Scientist: An arginine stands out at this site, lying on a strand where the antibody's CDR-H3 loop gathers around it. It belongs to translation initiation factor IF-1 from an Acidobacteriota bacterium.

The target sequence is: MSGADDAYLGVVVEQLPDALFAVRLDDSNRRIVAHVDGSPRRNFVRLLPGDRVTVELTTQNRKRGRITRRGSGA

The starting Fv is: VH: EVKLEESGAELVRPGASVTLSCAASGYTFADHAMHWVKQPPVGGLEWIGTLDPKYDFTAYNQNFKGRATLTADKSSSTAYMELRSLTSEDSAVYYCTREQLYRIRNDVSFALDYWGQGTSVTVSS VL: DIQMTQSPSSLSASLGGKVTITCQSSQDISDDIGWYQHKPGKGPRLLIHYASRLQPDIPSRFSGSGSGRDYSFSISNLEPEDTATYYCLQELEGPLTFGAGTKLELK

The predicted pose of the binder on its target:
Amino acid sequence: MSGADDAYLGVVVEQLPDALFAVRLDDSNRRIVAHVDGSPRRNFVRLLPGDRVTVELTTQNRKRGRITRRGSGA
Amino acid sequence: EVKLEESGAELVRPGASVTLSCAASGYTFADHAMHWVKQPPVGGLEWIGTLDPKYDFTAYNQNFKGRATLTADKSSSTAYMELRSLTSEDSAVYYCTREQLYRIRNDVSFALDYWGQGTSVTVSS
Amino acid sequence: DIQMTQSPSSLSASLGGKVTITCQSSQDISDDIGWYQHKPGKGPRLLIHYASRLQPDIPSRFSGSGSGRDYSFSISNLEPEDTATYYCLQELEGPLTFGAGTKLELK
């Protein structure tokens, strides 16, 4: 999977309806819409603007992604 | 009323540095990224970079990386651009411009919704 | 980097007429394109964001359309104040890149 093999670092810039988030990606400066990874026991309960995240982008829509980790690489 | 007030014209020598300022008013400064754009005397517009003052994020056009530094002072709502190692090719009008984020049903986008009047920089020996 | 090919480079048109300016991006930019008006001595003015969304206080005689890599901008019922240079800007990713501009003159 081309896009799914790469993790993208970014920051949450806005909380959107339906548990979505606007994220600014560090390297590309893209604004994307992301949802939280649905895996049980993930610690994403309270993402806020300013939180740093890791995102995997979909291959069909590079403006959509999945937040897989919270924090600056931690 | 959103206003971006840019500093006055600069006449500088080759090899020098210049720092341009952009004083913002009429909105919450930290909530919007600021971009800088170059207009040479002949030709179109060239994006220099962006600074997000809330998250201290910067991104630069590679053509200016290493020579341009974007900063901001949140307490004075002022954005700054330092441009170093000036040559005659840097003679241009420089604009600051505010980023506005737009929510589009299942997408998010941005545009540059307010612009300063520009600062003229002339590099001459 | 994403290239924006804007045409034409200049236009001459009559009052009351209509003009169309095009921009083609080197890759799909997902409607992340803005259209800007630039008059000498002033900063550029945002007219349209997200390909077709008109800014507040911009007359409806300005319009934008397109998708993917092919985008158009039109001005109908041309007025003398429309004399300006117009730019498209891809707003998808850095480096942000402008089209080369279209200088519009009215007769």

Colleague: That is target Arg31, in a basic patch with Arg24, Arg30 and Lys63. Numbering runs sequentially along each chain. All structures and binding effects here are computed, and none is measured. We compare each variant with the template, the best design so far.

Scientist: What does VL Asp32Val do?

Colleague: It is predicted to destabilize the complex. Asp32, in CDR-L1, forms a salt bridge with target Lys63. Valine cannot pair with that charge, which probably explains the loss, though the variant's pose is uncertain.

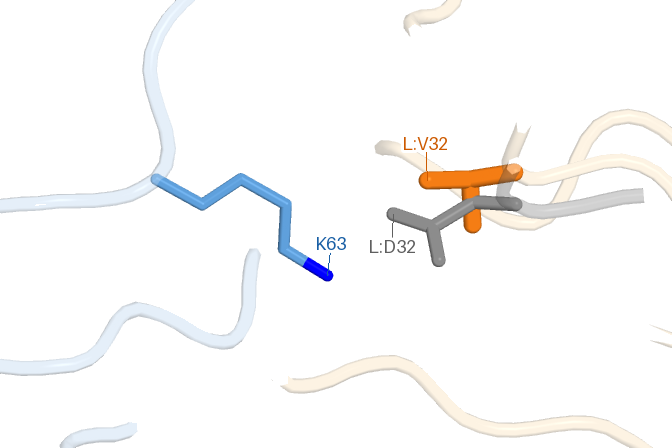
VL Asp32Val beside target Lys63, with the old side chain gray, the new one orange and target residues blue. The close-ups each come from a single predicted structure, whose polar contacts are dashed; only those that persist from model to model count as bonds in the text.

Scientist: And VH Ala33Trp, in CDR-H1?

Colleague: Predicted affinity decreases sharply. Ala33 only grazes target Arg24. No reliable pose emerges with tryptophan, so crowding by its large ring is just an inference.

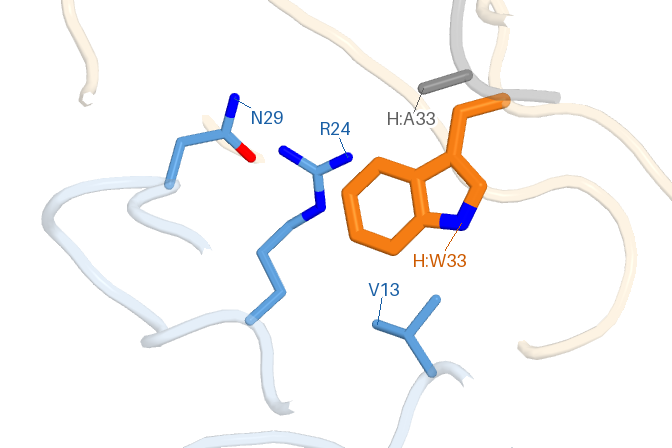
VH Ala33Trp near target Val13, Arg24 and Asn29.

Scientist: What about VH Thr50Lys + Tyr55Arg + Leu101Asn?

Colleague: The set is predicted to destabilize the complex severely. In the template, Thr50 brushes target Asn29 and Leu101 rests on target Arg31. Tyr55 lies against target Val11, Pro49 and Gly50, hydrogen bonding to the Gly50 backbone. Adding positive charge near a basic patch may hurt, but the new arrangement is unclear and no mutation can be singled out.

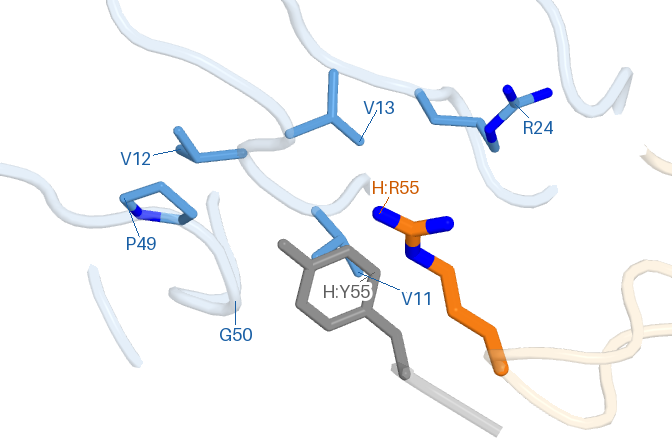
VH Tyr55Arg with target Val11, Pro49 and Gly50.

Scientist: How does VH Asp52Glu + Leu101Gly + VL Ser30Gln fare?

Colleague: Predicted affinity falls steeply. VH Asp52 pairs with target Arg24, VL Ser30 just reaches target Lys63, and glycine removes the side chain that VH Leu101 lays on target Arg31. With simultaneous changes and no trustworthy pose, the cause stays open.

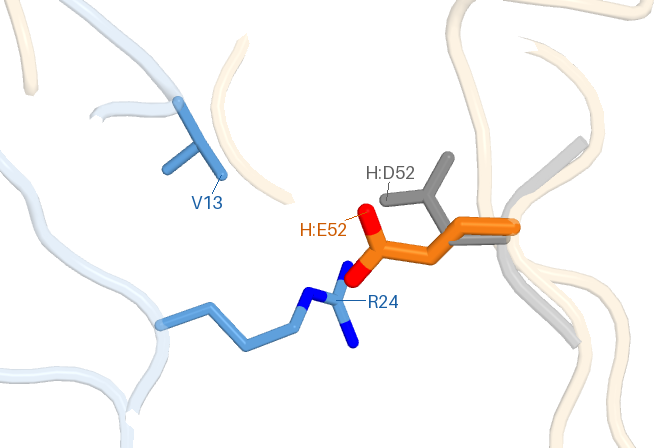
VH Asp52Glu near target Val13 and Arg24, with the variant laid onto the template's pose.

Scientist: What happens with VL Glu93Leu?

Colleague: It is predicted to destabilize the complex greatly. Glu93, in CDR-L3, sits against target Ser28 and Arg30 and forms a salt bridge with the arginine. The leucine variant cannot be placed with confidence, but losing the charge is the likely cost.

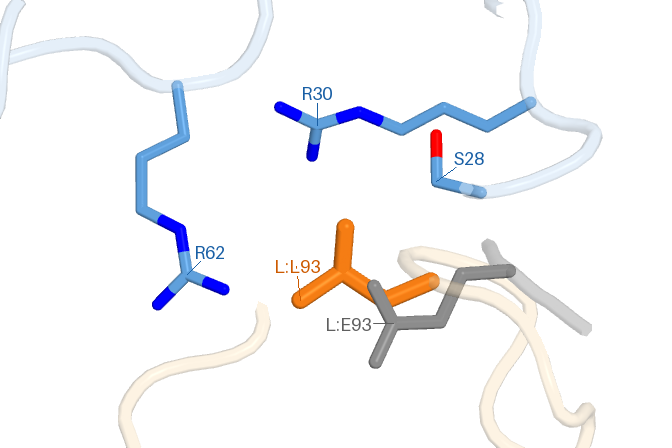
VL Glu93Leu with target Ser28, Arg30 and Arg62.

Scientist: And VH Glu99Tyr + Arg103Phe + Asp107Trp, all in CDR-H3?

Colleague: Predicted affinity decreases heavily. The original residues all form salt bridges to the target: Glu99 with Arg24 and Arg31, Arg103 with Glu14, and Asp107 with Lys63. Neutral rings cannot reproduce these. The pose is unresolved, and the individual costs cannot be separated.

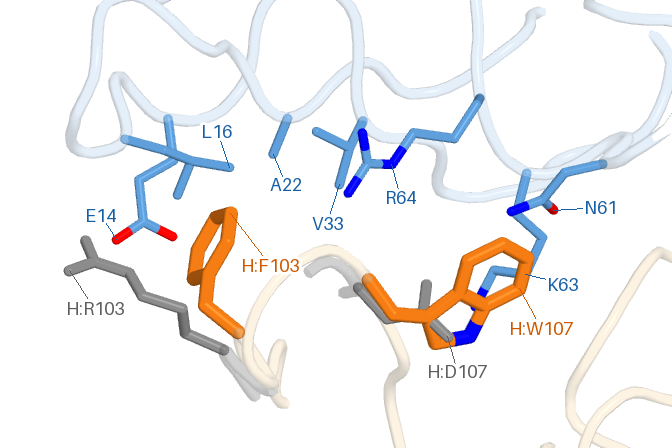
VH Arg103Phe + Asp107Trp near target Glu14, Leu16 and Lys63, overlaid on the template's pose.

Scientist: What does VH Asp52Glu do alone?

Colleague: It is predicted to stabilize the complex, and it enters the template. This CDR-H2 acid keeps its packing and salt bridge with target Arg24 and now pairs with Arg31 too, presumably through the reach of its extra methylene. VH Tyr55 loses contact with target Pro49. The earlier loss with Glu52 therefore probably involved the accompanying mutations.

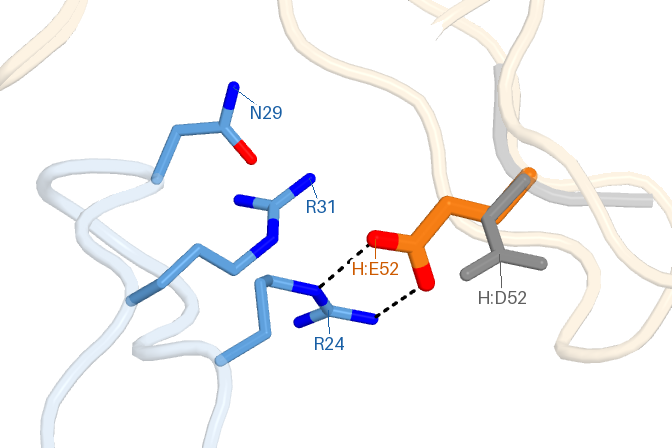
VH Asp52Glu with target Arg24, Asn29 and Arg31.

Scientist: What about VH Tyr55Trp + Phe57Arg + Glu99His?

Colleague: Together they are predicted to destabilize the complex badly. In the template, Tyr55 covers target Val11 and Gly50, Phe57 lies on target Arg24 and Asp26, and Glu99 pairs with target Arg31. Removing an acid while adding a base plausibly suits these arginines poorly, but there is no dependable pose, and the blame cannot be divided.

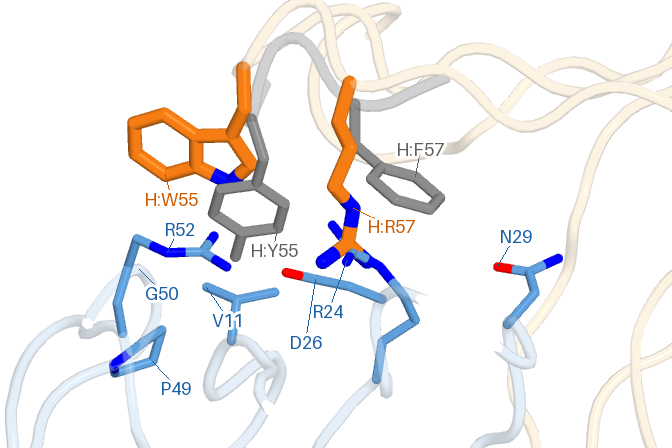
VH Tyr55Trp + Phe57Arg near target Val11, Arg24, Asp26 and Gly50, superposed on the template's pose.

Scientist: And VH Phe110Arg, in CDR-H3?

Colleague: Predicted affinity increases, so Arg110 joins Glu52 in the template. The phenylalanine rests on target Arg31, whereas the arginine hydrogen bonds to the backbone of target Asn29. That bond may outweigh both the like charge of nearby Arg31 and the contact VH Val108 loses with target Ala22.

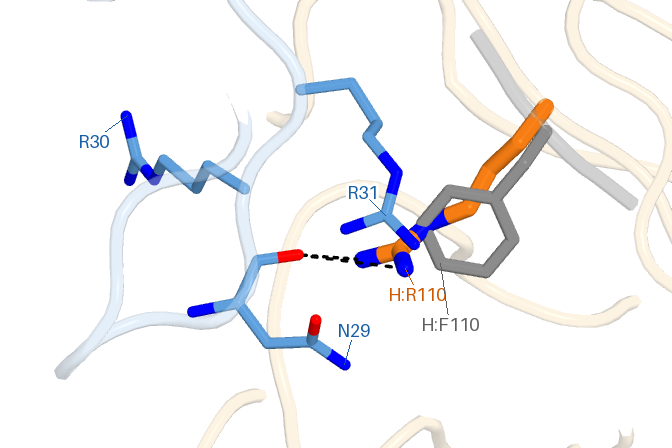
VH Phe110Arg with target Asn29, Arg30 and Arg31.

Scientist: How does VH Arg103Trp compare?

Colleague: Predicted affinity is about the same, and the template stays. Arg103 now lies against target Leu16 and Pro17, without its earlier salt bridge. Tryptophan keeps those contacts and adds target Leu20 and Val33. The contacts don't explain why this wider hydrophobic coverage brings no gain.

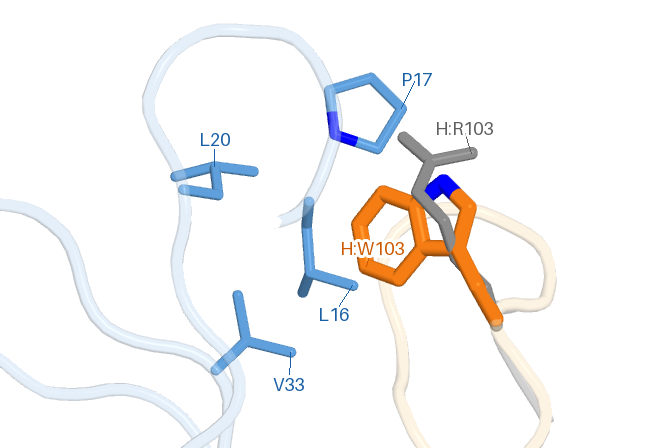
VH Arg103Trp with target Leu16, Pro17, Leu20 and Val33.

Scientist: What about VH Glu52Lys?

Colleague: A large decrease in affinity is predicted. Lysine puts a positive charge where glutamate bridges target Arg24 and Arg31. Its placement is uncertain, but repulsion would fit, since both acids are accommodated here.

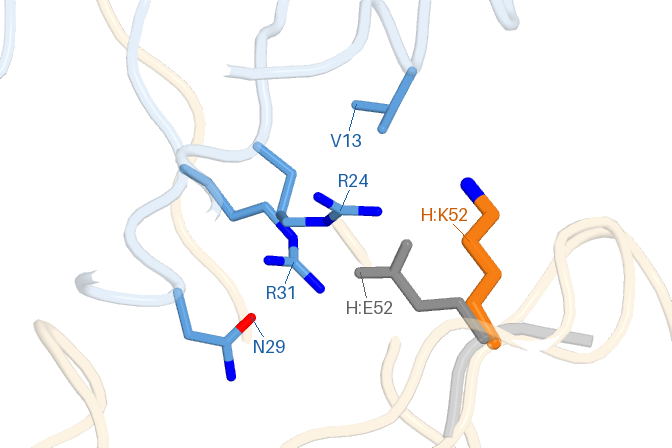
VH Glu52Lys near target Arg24 and Arg31, laid onto the template's pose.

Scientist: And VL Gly94Tyr?

Colleague: It is predicted to destabilize the complex strongly. Gly94, in CDR-L3, forms a backbone-to-backbone hydrogen bond with target Ser28. A bulky ring may obstruct that close approach, although no credible pose is available to show it.

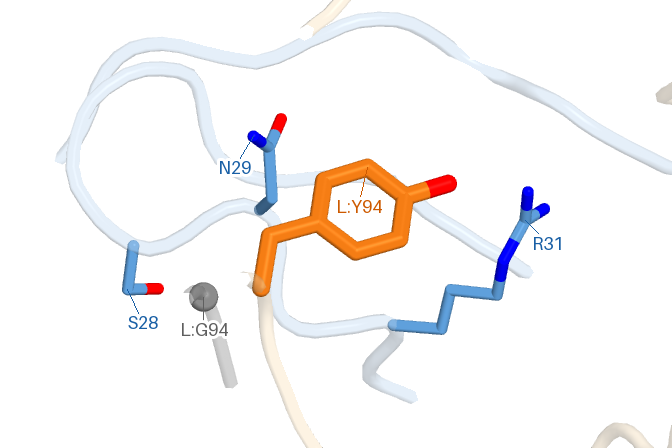
VL Gly94Tyr near target Ser28, Asn29 and Arg31.

Scientist: What does VH Arg103Tyr do?

Colleague: It leaves predicted affinity essentially unchanged, so Arg103 remains. Tyrosine keeps contact with target Leu16, gives up Pro17, and both touches and hydrogen bonds to Glu14. Long or aromatic side chains seem to serve about equally here.

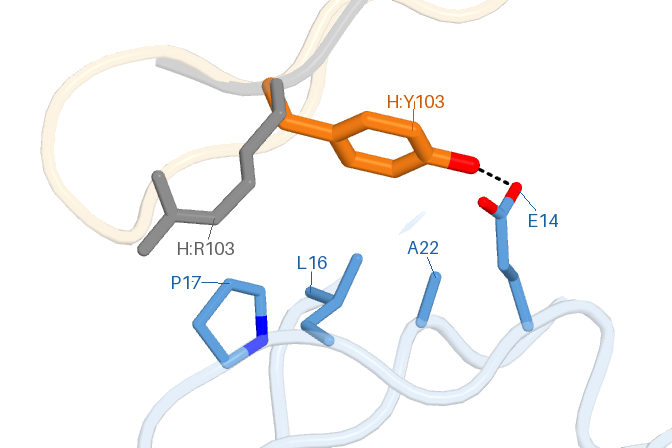
VH Arg103Tyr with target Glu14, Leu16 and Pro17.

Scientist: And VH Asn106Arg, further along that loop?

Colleague: The predicted effect is neutral, and the template is kept. Asn106 skims target Val33. Arginine comes close to the like charge of target Arg64, while VH Arg103 regains its salt bridge with target Glu14. Those effects may cancel.

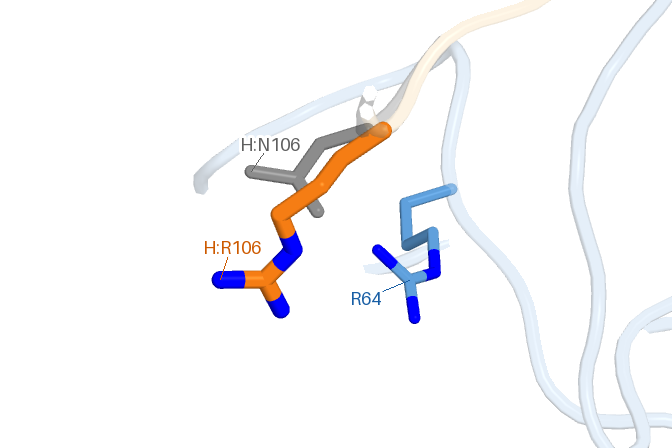
VH Asn106Arg near target Arg64.

Scientist: What about VH Tyr55His?

Colleague: Predicted affinity hardly moves, and Tyr55 stays. Histidine still rests on target Val11 but loses the packing and backbone hydrogen bond with target Gly50. That suggests the Gly50 contact contributes little.

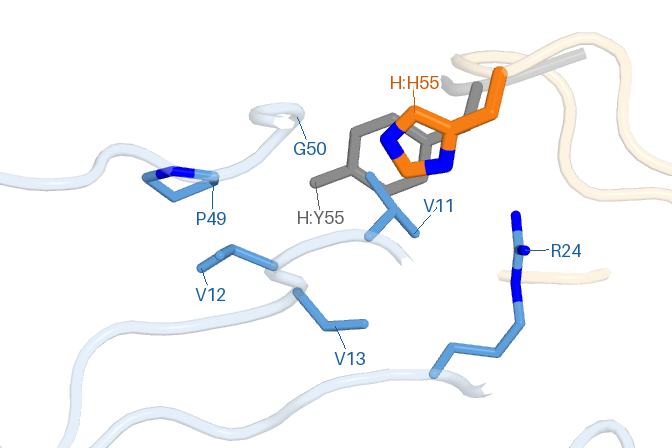
VH Tyr55His with target Val11, Pro49 and Gly50.

Scientist: How does VH Arg110Glu fare?

Colleague: Predicted affinity decreases drastically, even though an acid might seem a natural partner for target Arg31. Glutamate cannot donate arginine's hydrogen bond to the target Asn29 backbone, but neither can phenylalanine, which is tolerated. Perhaps another negative charge is unfavorable beside that backbone, or near VH Glu52 and Glu99, which already engage Arg31. Without a settled pose, this is conjecture.

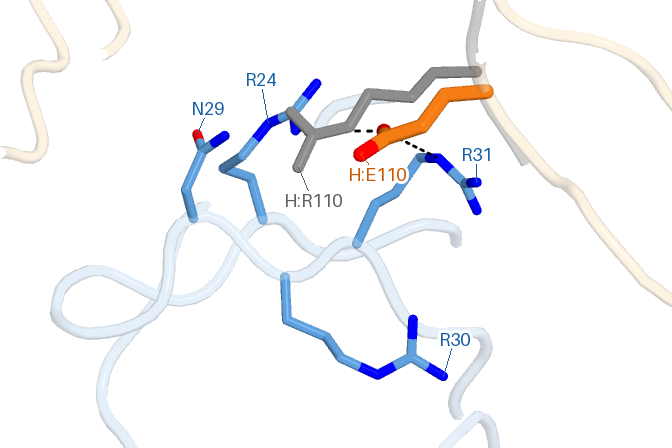
VH Arg110Glu with target Arg24, Asn29 and Arg31.

Scientist: And VL Ser30Tyr + Glu93Asp + Gly94Thr?

Colleague: The combination is predicted to stabilize the complex and becomes the template. Where Ser30 scarcely meets target Lys63, tyrosine lies against both Arg62 and Lys63. Asp93 preserves the packing on target Ser28 and Arg30 and the Arg30 salt bridge, which leucine could not form. Thr94 keeps the backbone bond with target Ser28, adds another hydrogen bond to that backbone and touches Asn29, so a small side chain seems to fit where tyrosine may not. VH Arg103 also recovers its bridge to target Glu14. The credit belongs to the set, since none of these mutations is isolated.

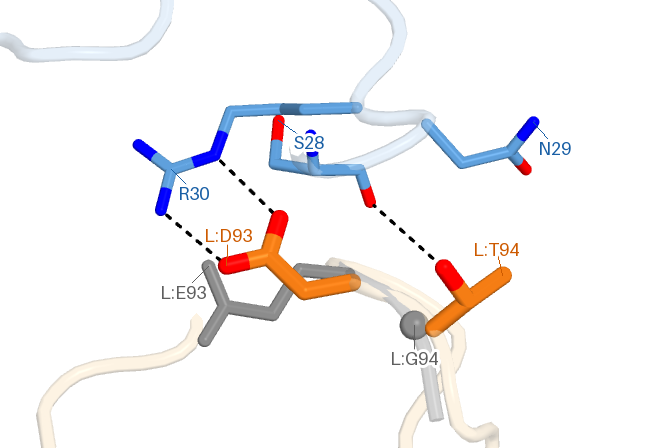
VL Glu93Asp + Gly94Thr with target Ser28, Asn29 and Arg30.

Scientist: What does VH Phe57Tyr do?

Colleague: No real change in affinity is predicted, so Phe57 stays. This CDR-H2 ring lies on target Arg24 and Asp26 either way. Tyrosine adds a hydrogen bond to the Asp26 backbone, which may merely replace bonds to water.

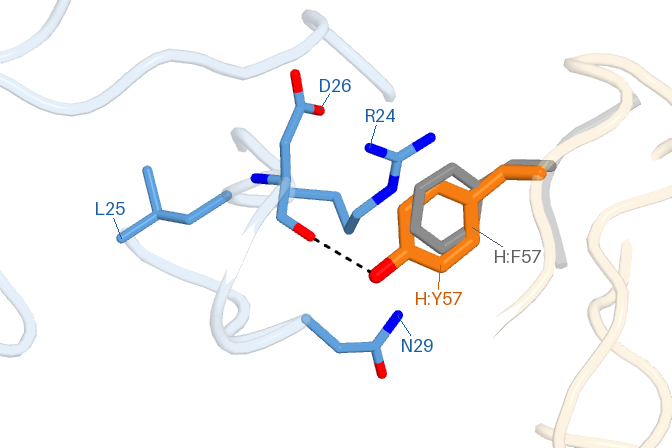
VH Phe57Tyr with target Arg24 and Asp26.

Scientist: Which design is best overall?

Colleague: The one carrying VH Asp52Glu + Phe110Arg and VL Ser30Tyr + Glu93Asp + Gly94Thr. Its predicted affinity is far higher than the starting design's, and its interface is modelled with confidence.

Its sequence is: VH: EVKLEESGAELVRPGASVTLSCAASGYTFADHAMHWVKQPPVGGLEWIGTLEPKYDFTAYNQNFKGRATLTADKSSSTAYMELRSLTSEDSAVYYCTREQLYRIRNDVSRALDYWGQGTSVTVSS VL: DIQMTQSPSSLSASLGGKVTITCQSSQDIYDDIGWYQHKPGKGPRLLIHYASRLQPDIPSRFSGSGSGRDYSFSISNLEPEDTATYYCLQELDTPLTFGAGTKLELK

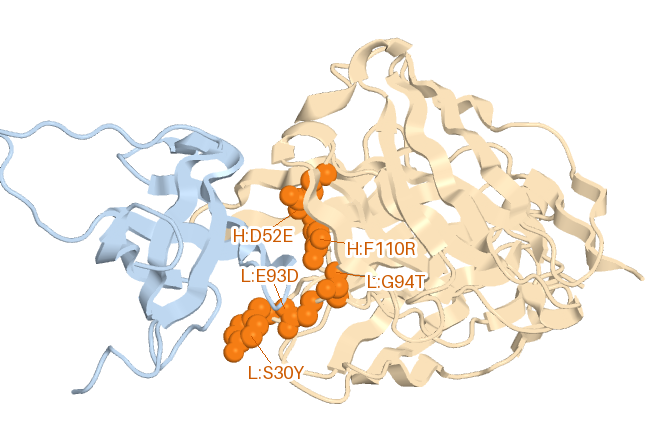
The final complex, with the target pale blue, the binder pale orange and side chains that differ from the start as orange spheres.

Scientist: So what does this target want from a binder?

Colleague: The predictions favor well-placed acids facing its basic residues: glutamate at VH 52 for target Arg24 and Arg31, an acid at VL 93 for Arg30, and aspartate at VL 32 for Lys63. VH Glu99 and Asp107 also pair with that patch, though they are only changed in combinations.

Around these charges, the modelled interface has VH Leu101 on target Arg31, VH Val108 along target Arg31 to Val33, and VL Leu92 on target Arg30 and Lys63. Rings at VH 55 and 57 cover target Val11 and Arg24, respectively. Hydrogen bond donors suit the backbone at target Ser28 and Asn29: arginine at VH 110 and, as part of a set with VL Tyr30 and Asp93, threonine at VL 94. VH 103 and 106 tolerate the single changes tried without gaining from them.

The predictions argue against removing the acids at VL 32 and 93, reversing the charge at VH 52, and putting large rings at VH 33 or VL 94. They also disfavor glutamate at VH 110, so even on this basic surface an acid needs the right position.